# Editing a nanobody against a DUF3553 domain protein, one mutant at a time

The target is a DUF3553 domain-containing protein from Chloroflexota, and the binder is a nanobody of 122 residues. Every structure and every outcome below is computed; nothing here has been measured in a lab. Residues are numbered sequentially along each chain, so nanobody positions may differ from standard antibody numbering.

Target sequence: MEAAVTSRLPQPNSTAEPPRPAVRPSEPQFRTGQKVRHAKFGDGVVIESKLTGADEEVAVAFADYGIKKLAASMAKLEVLS

Starting nanobody: QVQLVESGGGLVQAGGSLRLSCAASGLTFSTYYIGWFRQAPGKEREFVAAINTGGTTHYADSVKGRFTISRDNSKNTQYLQMNSLKPEDTAVYYCAAFFFGAGKRRSLEIYWGQGTQVTVSS

Folding the sequences together gives this model.
């Protein structure tokens, strides 16, 4: 499934340069205490999320995989609550 | 029910050190992670440090090299050693525990302590 990065939605651009605007000074999409699900690591809890310019780095505590630092754009985290 | 009790806060001069403790009690869960968060007046709560059941640690960039989180499982207690304190570290510090329940559907809960004040004077 390819989300059109709607959760961090960029302005639509011309066909010459299809940049997707980075998440800018707005708050991160994930916050401490959110329960999330990852296809490989299972269920976890967000301990920290930080904007990293064009993306967001999410530190998630997983029961069986420790603390993982994941790029929000790649990790496909599903928010459970 | 899980209860978390912080201690060790206080007033300290810049450059000084404090050691915070967090004693946990409550229901037995199969796994949990322990962390520290802090909140200065007028600011949102921010992450400070965490340690998993295997001893792997994670720190906020603002405290790396100065703060050390540790756990003593025999006392069901975790510690935050804070060195080289700065006025910017002034905040209420909260212990947090992330519990992962047992069984075929894991229950994910976050428990917070009451907080302990740390004040760093310049």
């Amino acid at each position: 499934m390819e989300a059109a990065v709607t959760s961090r939605l960029p302005q639509p651009n011309s066909t010459a340069e299809p940049p997707r605007p980075a998440v800018r000074p707005s708050e991160p999409q994930f916050r401490t205490g959110q329960k999330v699900r990852h296809a490989k690591f299972g269920d976890g809890v967000v301990i920290e999320s930080k904007l990293t310019g064009a993306d967001e780095e999410v530190a998630v505590a997983f029961a069986d995989y420790g603390i993982k630092k994941l790029a929000a754009s790649m990790a496909k985290l599903e928010v459970l609550s | 029910q899980v209860q978390l009790v912080e201690s060790g806060g206080g007033l300290v001069q810049a450059g000084g050190s404090l050691r915070l403790s967090c004693a946990a009690s409550g229901l037995t869960f199969s796994t949990y992670y322990i962390g520290w968060f802090r909140q200065a007046p007028g600011k949102e709560r921010e992450f400070v440090a965490a340690i998993n059941t295997g001893g792997t640690t994670h720190y906020a960039d603002s405290v790396k090299g100065r703060f050390t989180i540790s756990r003593d499982n025999s006392k069901n207690t975790q510690y935050l050693q804070m060195n080289s304190l700065k006025p910017e570290d002034t905040a209420v510090y909260y212990c947090a525990a992330f519990f992962f329940g047992a069984g075929k559907r894991r229950s994910l809960e976050i428990y917070w302590g009451q907080g302990t004040q740390v004040t760093v004077s310049s």

In its modelled pose, the starting nanobody lies against a largely hydrophobic patch of the target with charged residues around it. Binder Tyr33, in the first CDR, touches target Ala61, Phe62, Gly66 and Ile67, and its side chain hydrogen-bonds to the backbone of Phe62 and Gly66. From the third CDR, Phe100 covers Ala61, Phe62 and Ala63, while Phe98, Leu108 and Ile110 gather around Val45. His58 reaches Ile47, Ala59, Ile67 and Lys69 and hydrogen-bonds to Glu48. Binder Asp61 pairs with target Lys50, and binder Arg106 with target Asp64. Each mutant below is compared with the running best, which at first is this design.

1. Binding is evaluated for threonine in place of His58 together with isoleucine in place of Phe98, which is predicted to neither help nor hurt binding. The starting design remains the running best. His58 gives up most of its contacts, including the hydrogen bond to target Glu48, and Thr58 keeps only Ile67. Ile98 still touches Val45 but no longer Ile47. The pose shifts, and binder Tyr33, Phe37 and Phe47 pick up new contacts with Ala63, Ile47 and Glu48. These gains may offset the losses, though the pair cannot show what either edit does alone.

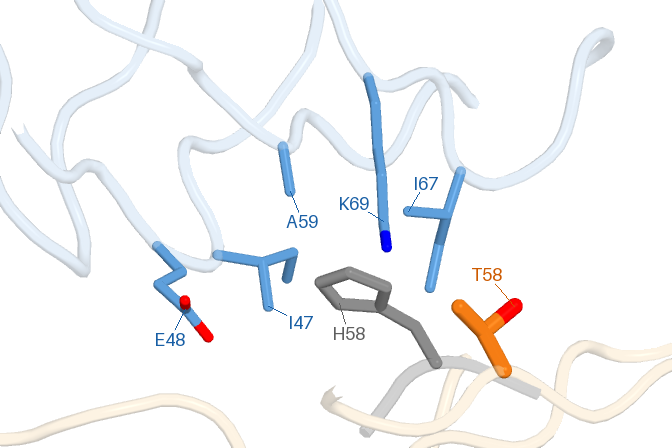
Threonine in place of His58, with the old side chain in gray, the new one in orange, and target residues Ile47, Glu48, Ala59, Ile67 and Lys69 in blue. Only one of the repeated predictions is pictured each time, with dashes for its possible hydrogen bonds; some don't hold up in repeat predictions, and the text doesn't count them.

2. For the mutant with leucine in place of Phe100, the interface with the target is predicted to bind no differently. The running best is unchanged. Phe100 sits on target Ala61, Phe62 and Ala63; Leu100 keeps the last two and trades Ala61 for Val45. Leucine is also hydrophobic, which probably helps it stand in here. The pose shifts too, and the salt bridges from binder Asp61 to Lys50 and from binder Arg106 to Asp64 disappear. The contacts do not explain why losing them costs nothing in the prediction.

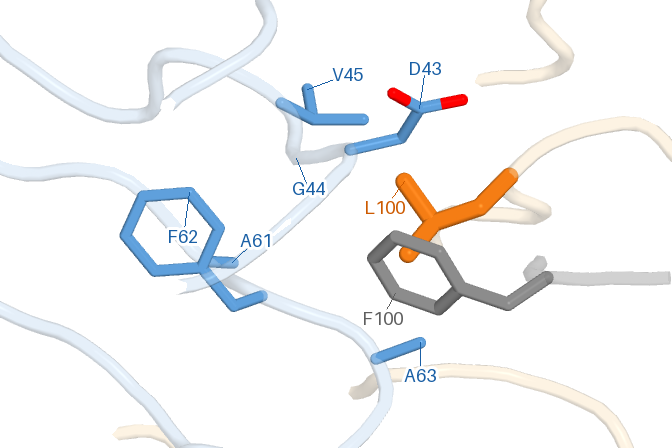
Leucine in place of Phe100, shown with target residues Asp43, Gly44, Val45, Ala61, Phe62 and Ala63.

3. Our calculations indicate that phenylalanine in place of Tyr33, combined with proline in place of Leu108, favors complex formation with the target. This mutant becomes the running best. Phe33 lacks tyrosine's hydroxyl, so the hydrogen bonds to the backbone of target Phe62 and Gly66 go, while contact with Ala61 and Ile67 stays. Pro108 keeps its backbone hydrogen bond to Lys35 and its contacts with Lys35, Gly44 and Val45, losing only Asp43. One possible reason for the gain is that phenylalanine puts no polar group against this hydrophobic patch. The edits came together, however, so neither can claim the credit.

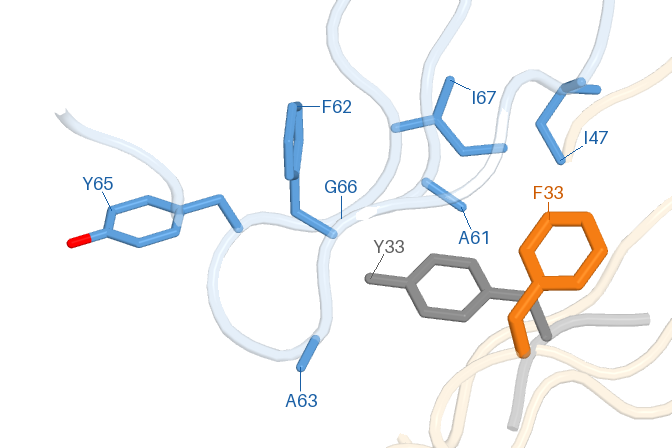
Phenylalanine in place of Tyr33, shown with target residues Ile47, Ala61, Phe62, Ala63, Tyr65, Gly66 and Ile67.

4. Binding is evaluated for isoleucine in place of Ala50, which is predicted to help binding. The edit is carried forward in a new running best. Ala50, in the second CDR, has no lasting contact with the target. Ile50 reaches target Ile47 and Ile67, and nearby His58 now touches Lys69. The likely reason is simple: a larger hydrophobic side chain meets two hydrophobic residues that alanine is too short to use.

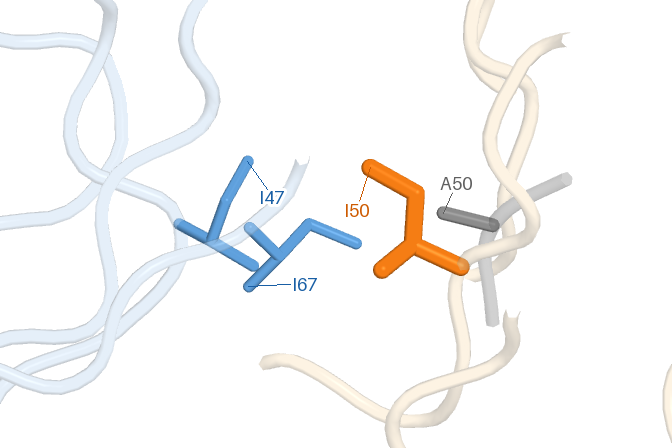
Isoleucine in place of Ala50, shown with target residues Ile47 and Ile67.

5. For the mutant with phenylalanine in place of Ser107, the interface with the target is predicted to bind no differently. The running best stays in place. Ser107, in the third CDR, only grazes target Lys35, whereas Phe107 rests firmly against it. The added contact brings no predicted gain, perhaps because a charged lysine is a less natural partner for a hydrophobic ring than the patch around Ala61 and Phe62.

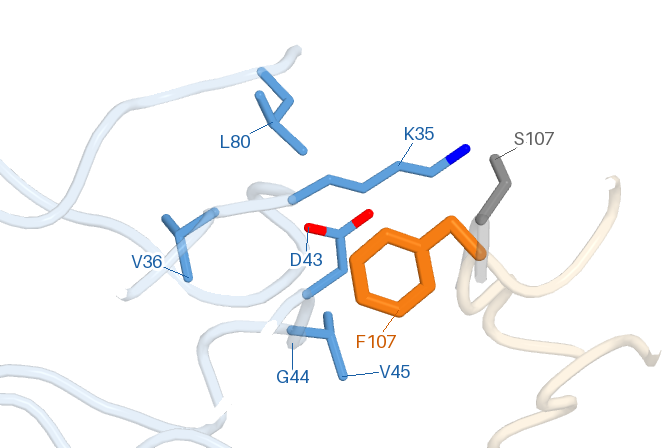
Phenylalanine in place of Ser107, shown with target residues Lys35, Val36, Asp43, Gly44, Val45 and Leu80.

6. Our calculations indicate that proline in place of Ile34 favors complex formation with the target. This mutant is the new running best. Neither Ile34 nor Pro34 has a lasting contact with the target, and the one recorded change is a loss, as binder Pro108 lets go of Lys35. The contacts therefore do not explain the gain. Proline is more rigid than isoleucine, so any benefit may come from within the nanobody, but that is only a guess.

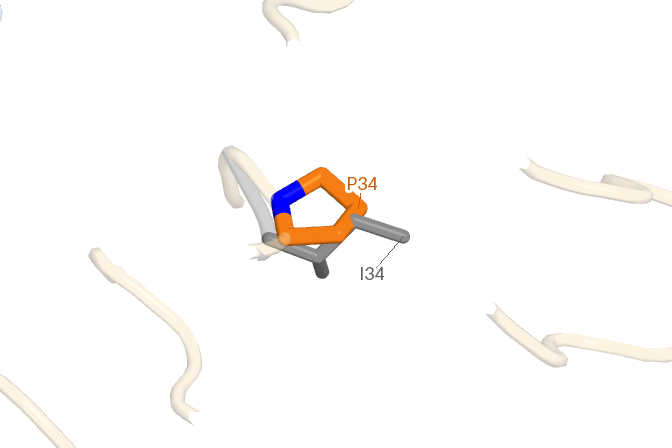
Proline in place of Ile34, with no target residue close enough to be drawn.

7. Binding is evaluated for methionine in place of Phe33, which is predicted to hurt binding. The edit is dropped. Phe33 covers target Ala61, Phe62 and Gly66, but Met33 keeps only Ala61. Binder Pro108 regains Lys35, while His58 loses Lys69. Methionine is hydrophobic but not aromatic, and its thin, flexible chain probably covers this patch less well than a flat ring.

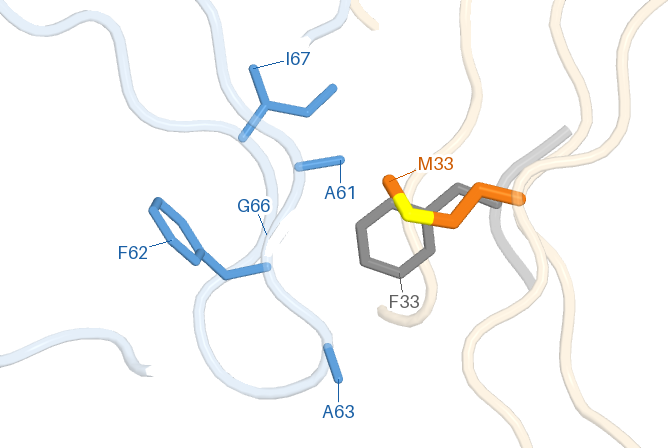
Methionine in place of Phe33, shown with target residues Ala61, Phe62, Ala63, Gly66 and Ile67.

8. For the mutant with aspartate in place of Phe100, the interface with the target is predicted to bind far worse. The running best keeps Phe100. That ring lies on target Ala61, Phe62 and Ala63, and Asp100 has little more than a brush with Ala63. The pose shifts, and His58 loses its hydrogen bond to Glu48. A negative charge is a poor match for a hydrophobic patch, which probably accounts for much of the drop.

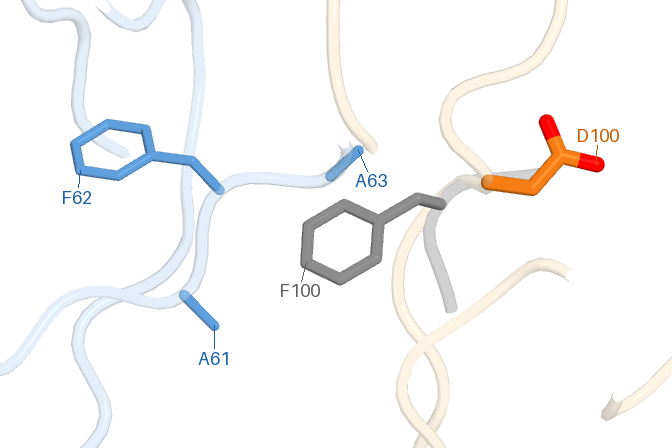
Aspartate in place of Phe100, shown with target residues Ala61, Phe62 and Ala63.

9. Our calculations indicate that lysine in place of Ile50 strongly disfavors complex formation with the target. The edit is not kept. Ile50 touches target Ile47 and Ile67; Lys50 holds on to Ile67 and swaps Ile47 for Ala61. Meanwhile binder Phe33 loses Ala61, Phe62 and Gly66, and Pro108 gains Asp43. The likely problem is a positive charge placed among hydrophobic residues.

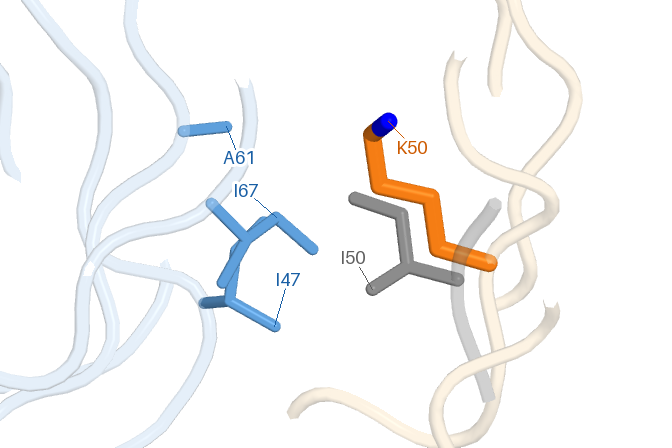
Lysine in place of Ile50, shown with target residues Ile47, Ala61 and Ile67.

10. Binding is evaluated for leucine in place of Ser107 together with leucine in place of Ile110, which is predicted to help binding. The pair enters the running best. Leu107 settles against target Lys35, which Ser107 only grazes, and Leu110 keeps the contact with Val45 that Ile110 had. Binder Phe98 gains Ala61 and Pro108 gains Asp43. The wider contact may explain the gain, but it cannot be assigned to either edit.

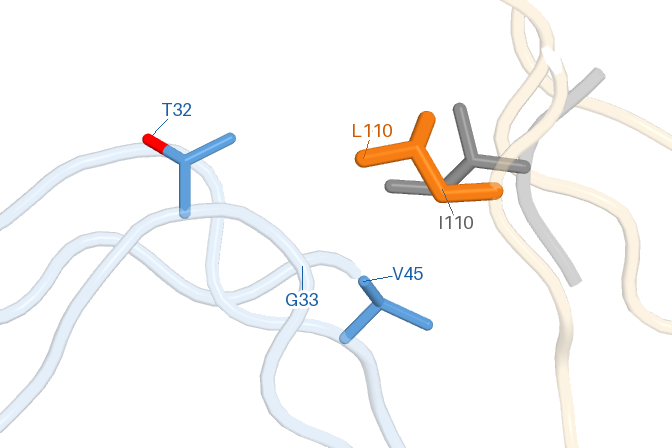
Leucine in place of Ile110, shown with target residues Thr32, Gly33 and Val45.

11. For the mutant with arginine in place of Thr53 and proline in place of Thr57, the interface with the target is predicted to bind worse. Both edits are left behind. Neither threonine has a lasting contact with the target. Arg53 forms a salt bridge with target Asp64 and hydrogen-bonds to the backbone of Ala63, Pro57 touches nothing, and binder Asn52 gains contacts with Gly66 and Ile67. In exchange, Phe33 loses Phe62, His58 loses Lys69 and Phe98 loses Ala61. The new polar contacts perhaps do not repay those losses, though which edit does the harm is unclear.

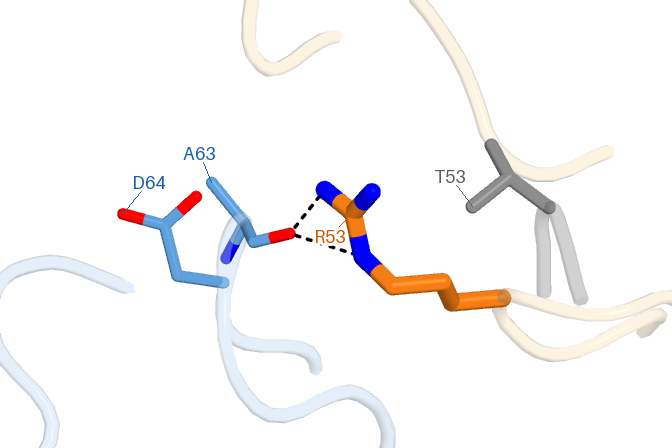
Arginine in place of Thr53, shown with target residues Ala63 and Asp64.

12. Our calculations indicate that serine in place of Phe100 strongly disfavors complex formation with the target. Phe100 stays in the running best. Its contacts with target Ala61, Phe62 and Ala63 shrink to a faint touch on Ala63, and binder Phe33 loses Phe62 as well. Asn52 gains Ile67 and Leu107 gains Asp43, without rescuing the prediction. Serine is small and polar, so it probably leaves the hydrophobic patch uncovered.

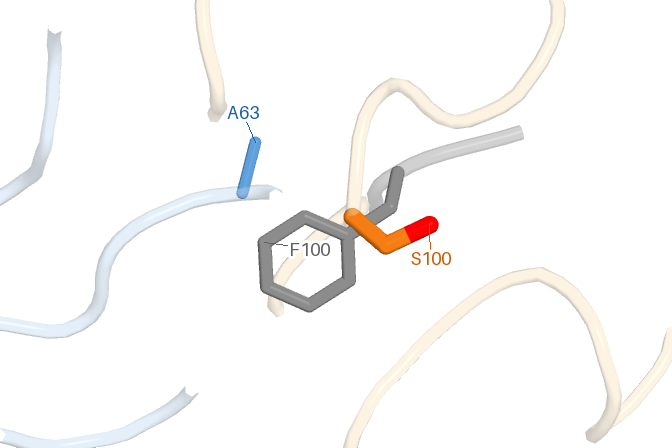
Serine in place of Phe100, with the old binder laid onto the new pose and target residue Ala63 drawn.

13. Binding is evaluated for leucine in place of Ile50 together with tryptophan in place of Phe98, which is predicted to hurt binding badly. The running best is retained. Leu50 keeps both of isoleucine's contacts, target Ile47 and Ile67. Trp98 keeps Val45 and Ile47 but loses Ala61. Elsewhere, binder Phe33 loses Phe62, His58 loses Lys69 and Trp112 loses Thr32. Tryptophan's extra bulk may fit poorly, but the modest contact changes do not fully explain so large a drop, and the edits are not separated.

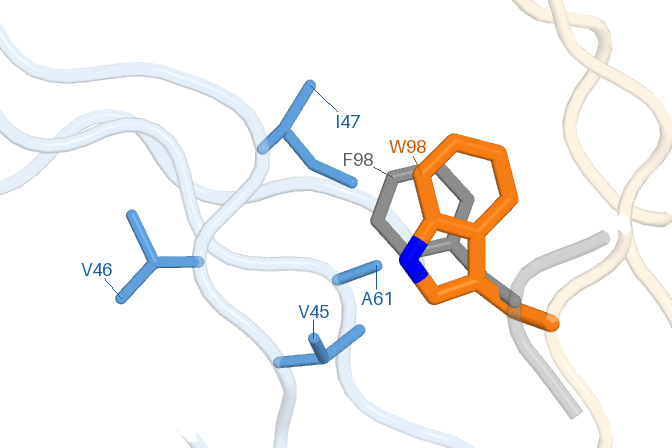
Tryptophan in place of Phe98, shown with target residues Val45, Val46, Ile47 and Ala61.

14. For the mutant with asparagine in place of His58 and glycine in place of Pro108, the interface with the target is predicted to bind far worse. Neither edit is adopted. Asn58 keeps target Ile67 but loses Lys69. Gly108 keeps the backbone hydrogen bond to Lys35 but loses Asp43, Gly44 and Val45. The pose shifts, and binder Phe33 comes off Ala61, Phe62 and Gly66, while Asn52, Thr53 and Leu107 make a few new contacts. Glycine has no side chain to replace proline's contacts, a likely part of the loss, but the share of each edit is unknown.

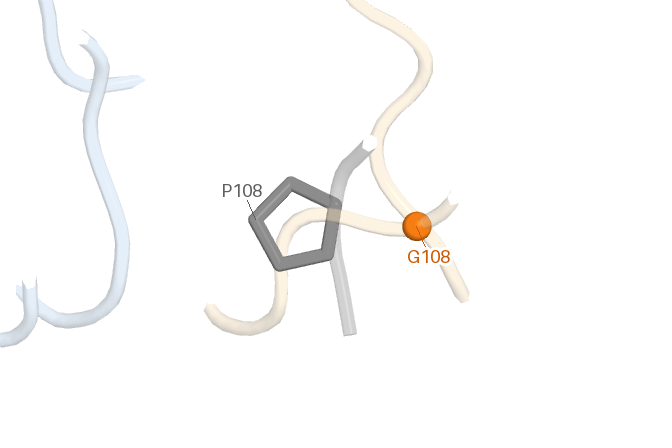
Glycine in place of Pro108, with the old binder laid onto the new pose and no target residue close enough to be drawn.

15. Our calculations indicate that leucine in place of Phe33, combined with tyrosine in place of Phe100, strongly disfavors complex formation with the target. Both phenylalanines remain in the running best. Phe33 covers target Ala61, Phe62, Ala63 and Gly66, whereas Leu33 hardly meets Ala61. Tyr100 keeps Ala63 but loses Ala61 and Phe62. The pose shifts, with binder Asn52 gaining Ile67 and His58 losing Lys69. Less aromatic cover at one position and an added hydroxyl at the other may both matter, but the pair cannot say which matters more.

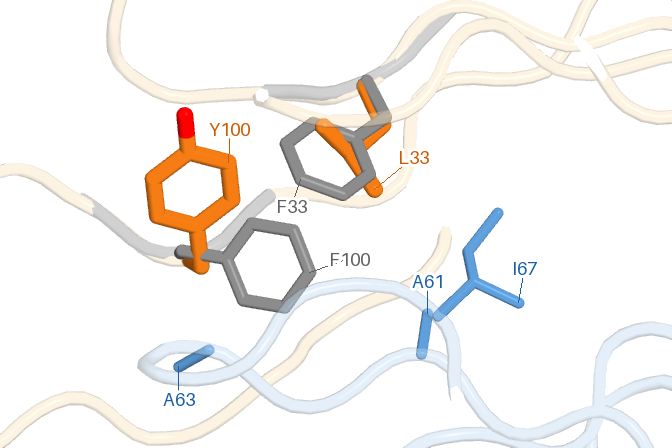
Leucine in place of Phe33 and tyrosine in place of Phe100, with the old binder laid onto the new pose and target residues Ala61, Ala63 and Ile67 drawn.

16. Binding is evaluated for lysine in place of Pro108, which is predicted to hurt binding badly. Pro108 is kept. It hydrogen-bonds through its backbone to target Lys35 and touches Asp43, Gly44 and Val45; Lys108 has no lasting contact at all. The pose shifts, binder Phe100 moves onto Asp43, and Arg105 hydrogen-bonds to the backbone of Ala39 and Lys40. Phe33, Phe47 and Ile50 each lose a contact. A likely reason is that a second positive charge is unwelcome so close to Lys35.

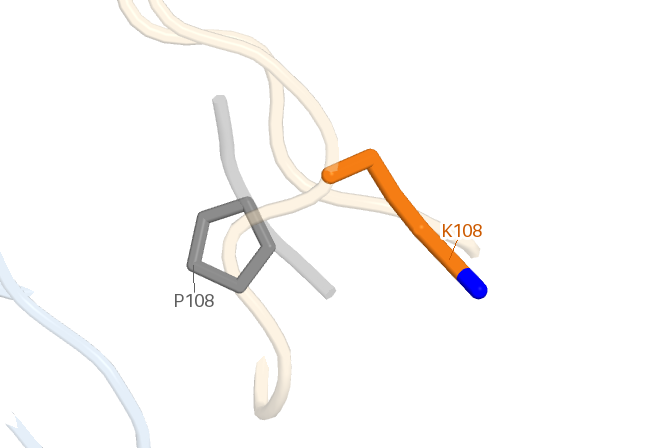
Lysine in place of Pro108, with the old binder laid onto the new pose and no target residue close enough to be drawn.

The overall best is the mutant from paragraph 10, which carries Phe33, Pro34, Ile50, Leu107, Pro108 and Leu110. It is predicted to bind far better than the starting design, with moderate confidence in its modelled interface.

Final nanobody: QVQLVESGGGLVQAGGSLRLSCAASGLTFSTYFPGWFRQAPGKEREFVAIINTGGTTHYADSVKGRFTISRDNSKNTQYLQMNSLKPEDTAVYYCAAFFFGAGKRRLPELYWGQGTQVTVSS

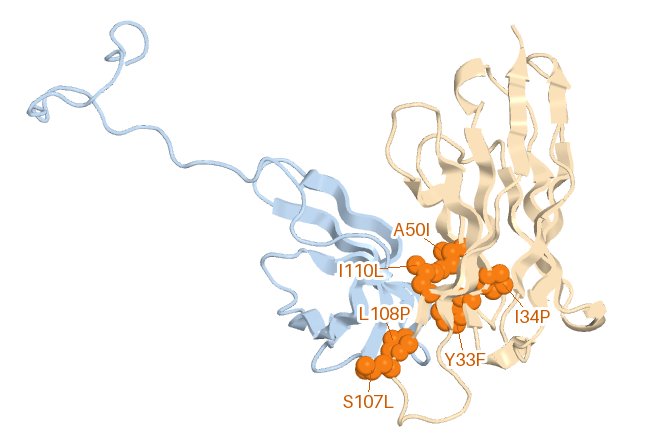
The whole final complex, with the target in pale blue, the binder in pale orange, and the side chains that differ from the start as orange spheres.

What does this target want from a binder? The predictions favor hydrophobic cover over target Ala61, Phe62 and Ala63, supplied by binder positions 33 and 100. Phenylalanine is the best choice seen at both. At 33, methionine alone is worse, and leucine fails in a pair. At 100, aspartate and serine are strongly disfavored and tyrosine fails in that same pair, although leucine held its own in the starting design.

Position 50 favors isoleucine, which reaches target Ile47 and Ile67. Alanine is too small and lysine is strongly disfavored; leucine remains unsettled, having been tried only alongside Trp98. Phenylalanine at 98 also serves well near Val45 and Ile47, though its replacements were never tested alone.

Near target Lys35 and Val45, the predictions favor proline at 108 and argue against lysine there. Glycine looks poor, but only in a pair. Leucines at 107 and 110 help together, while phenylalanine at 107 alone adds nothing. Proline at 34 helps for reasons the contacts do not show.

What to avoid, then, is charge or small polar side chains facing the hydrophobic patch. New polar contacts at its edge are no sure gain either: the mutant with Arg53 gains a salt bridge and is still predicted to bind worse, though Pro57 may share the blame.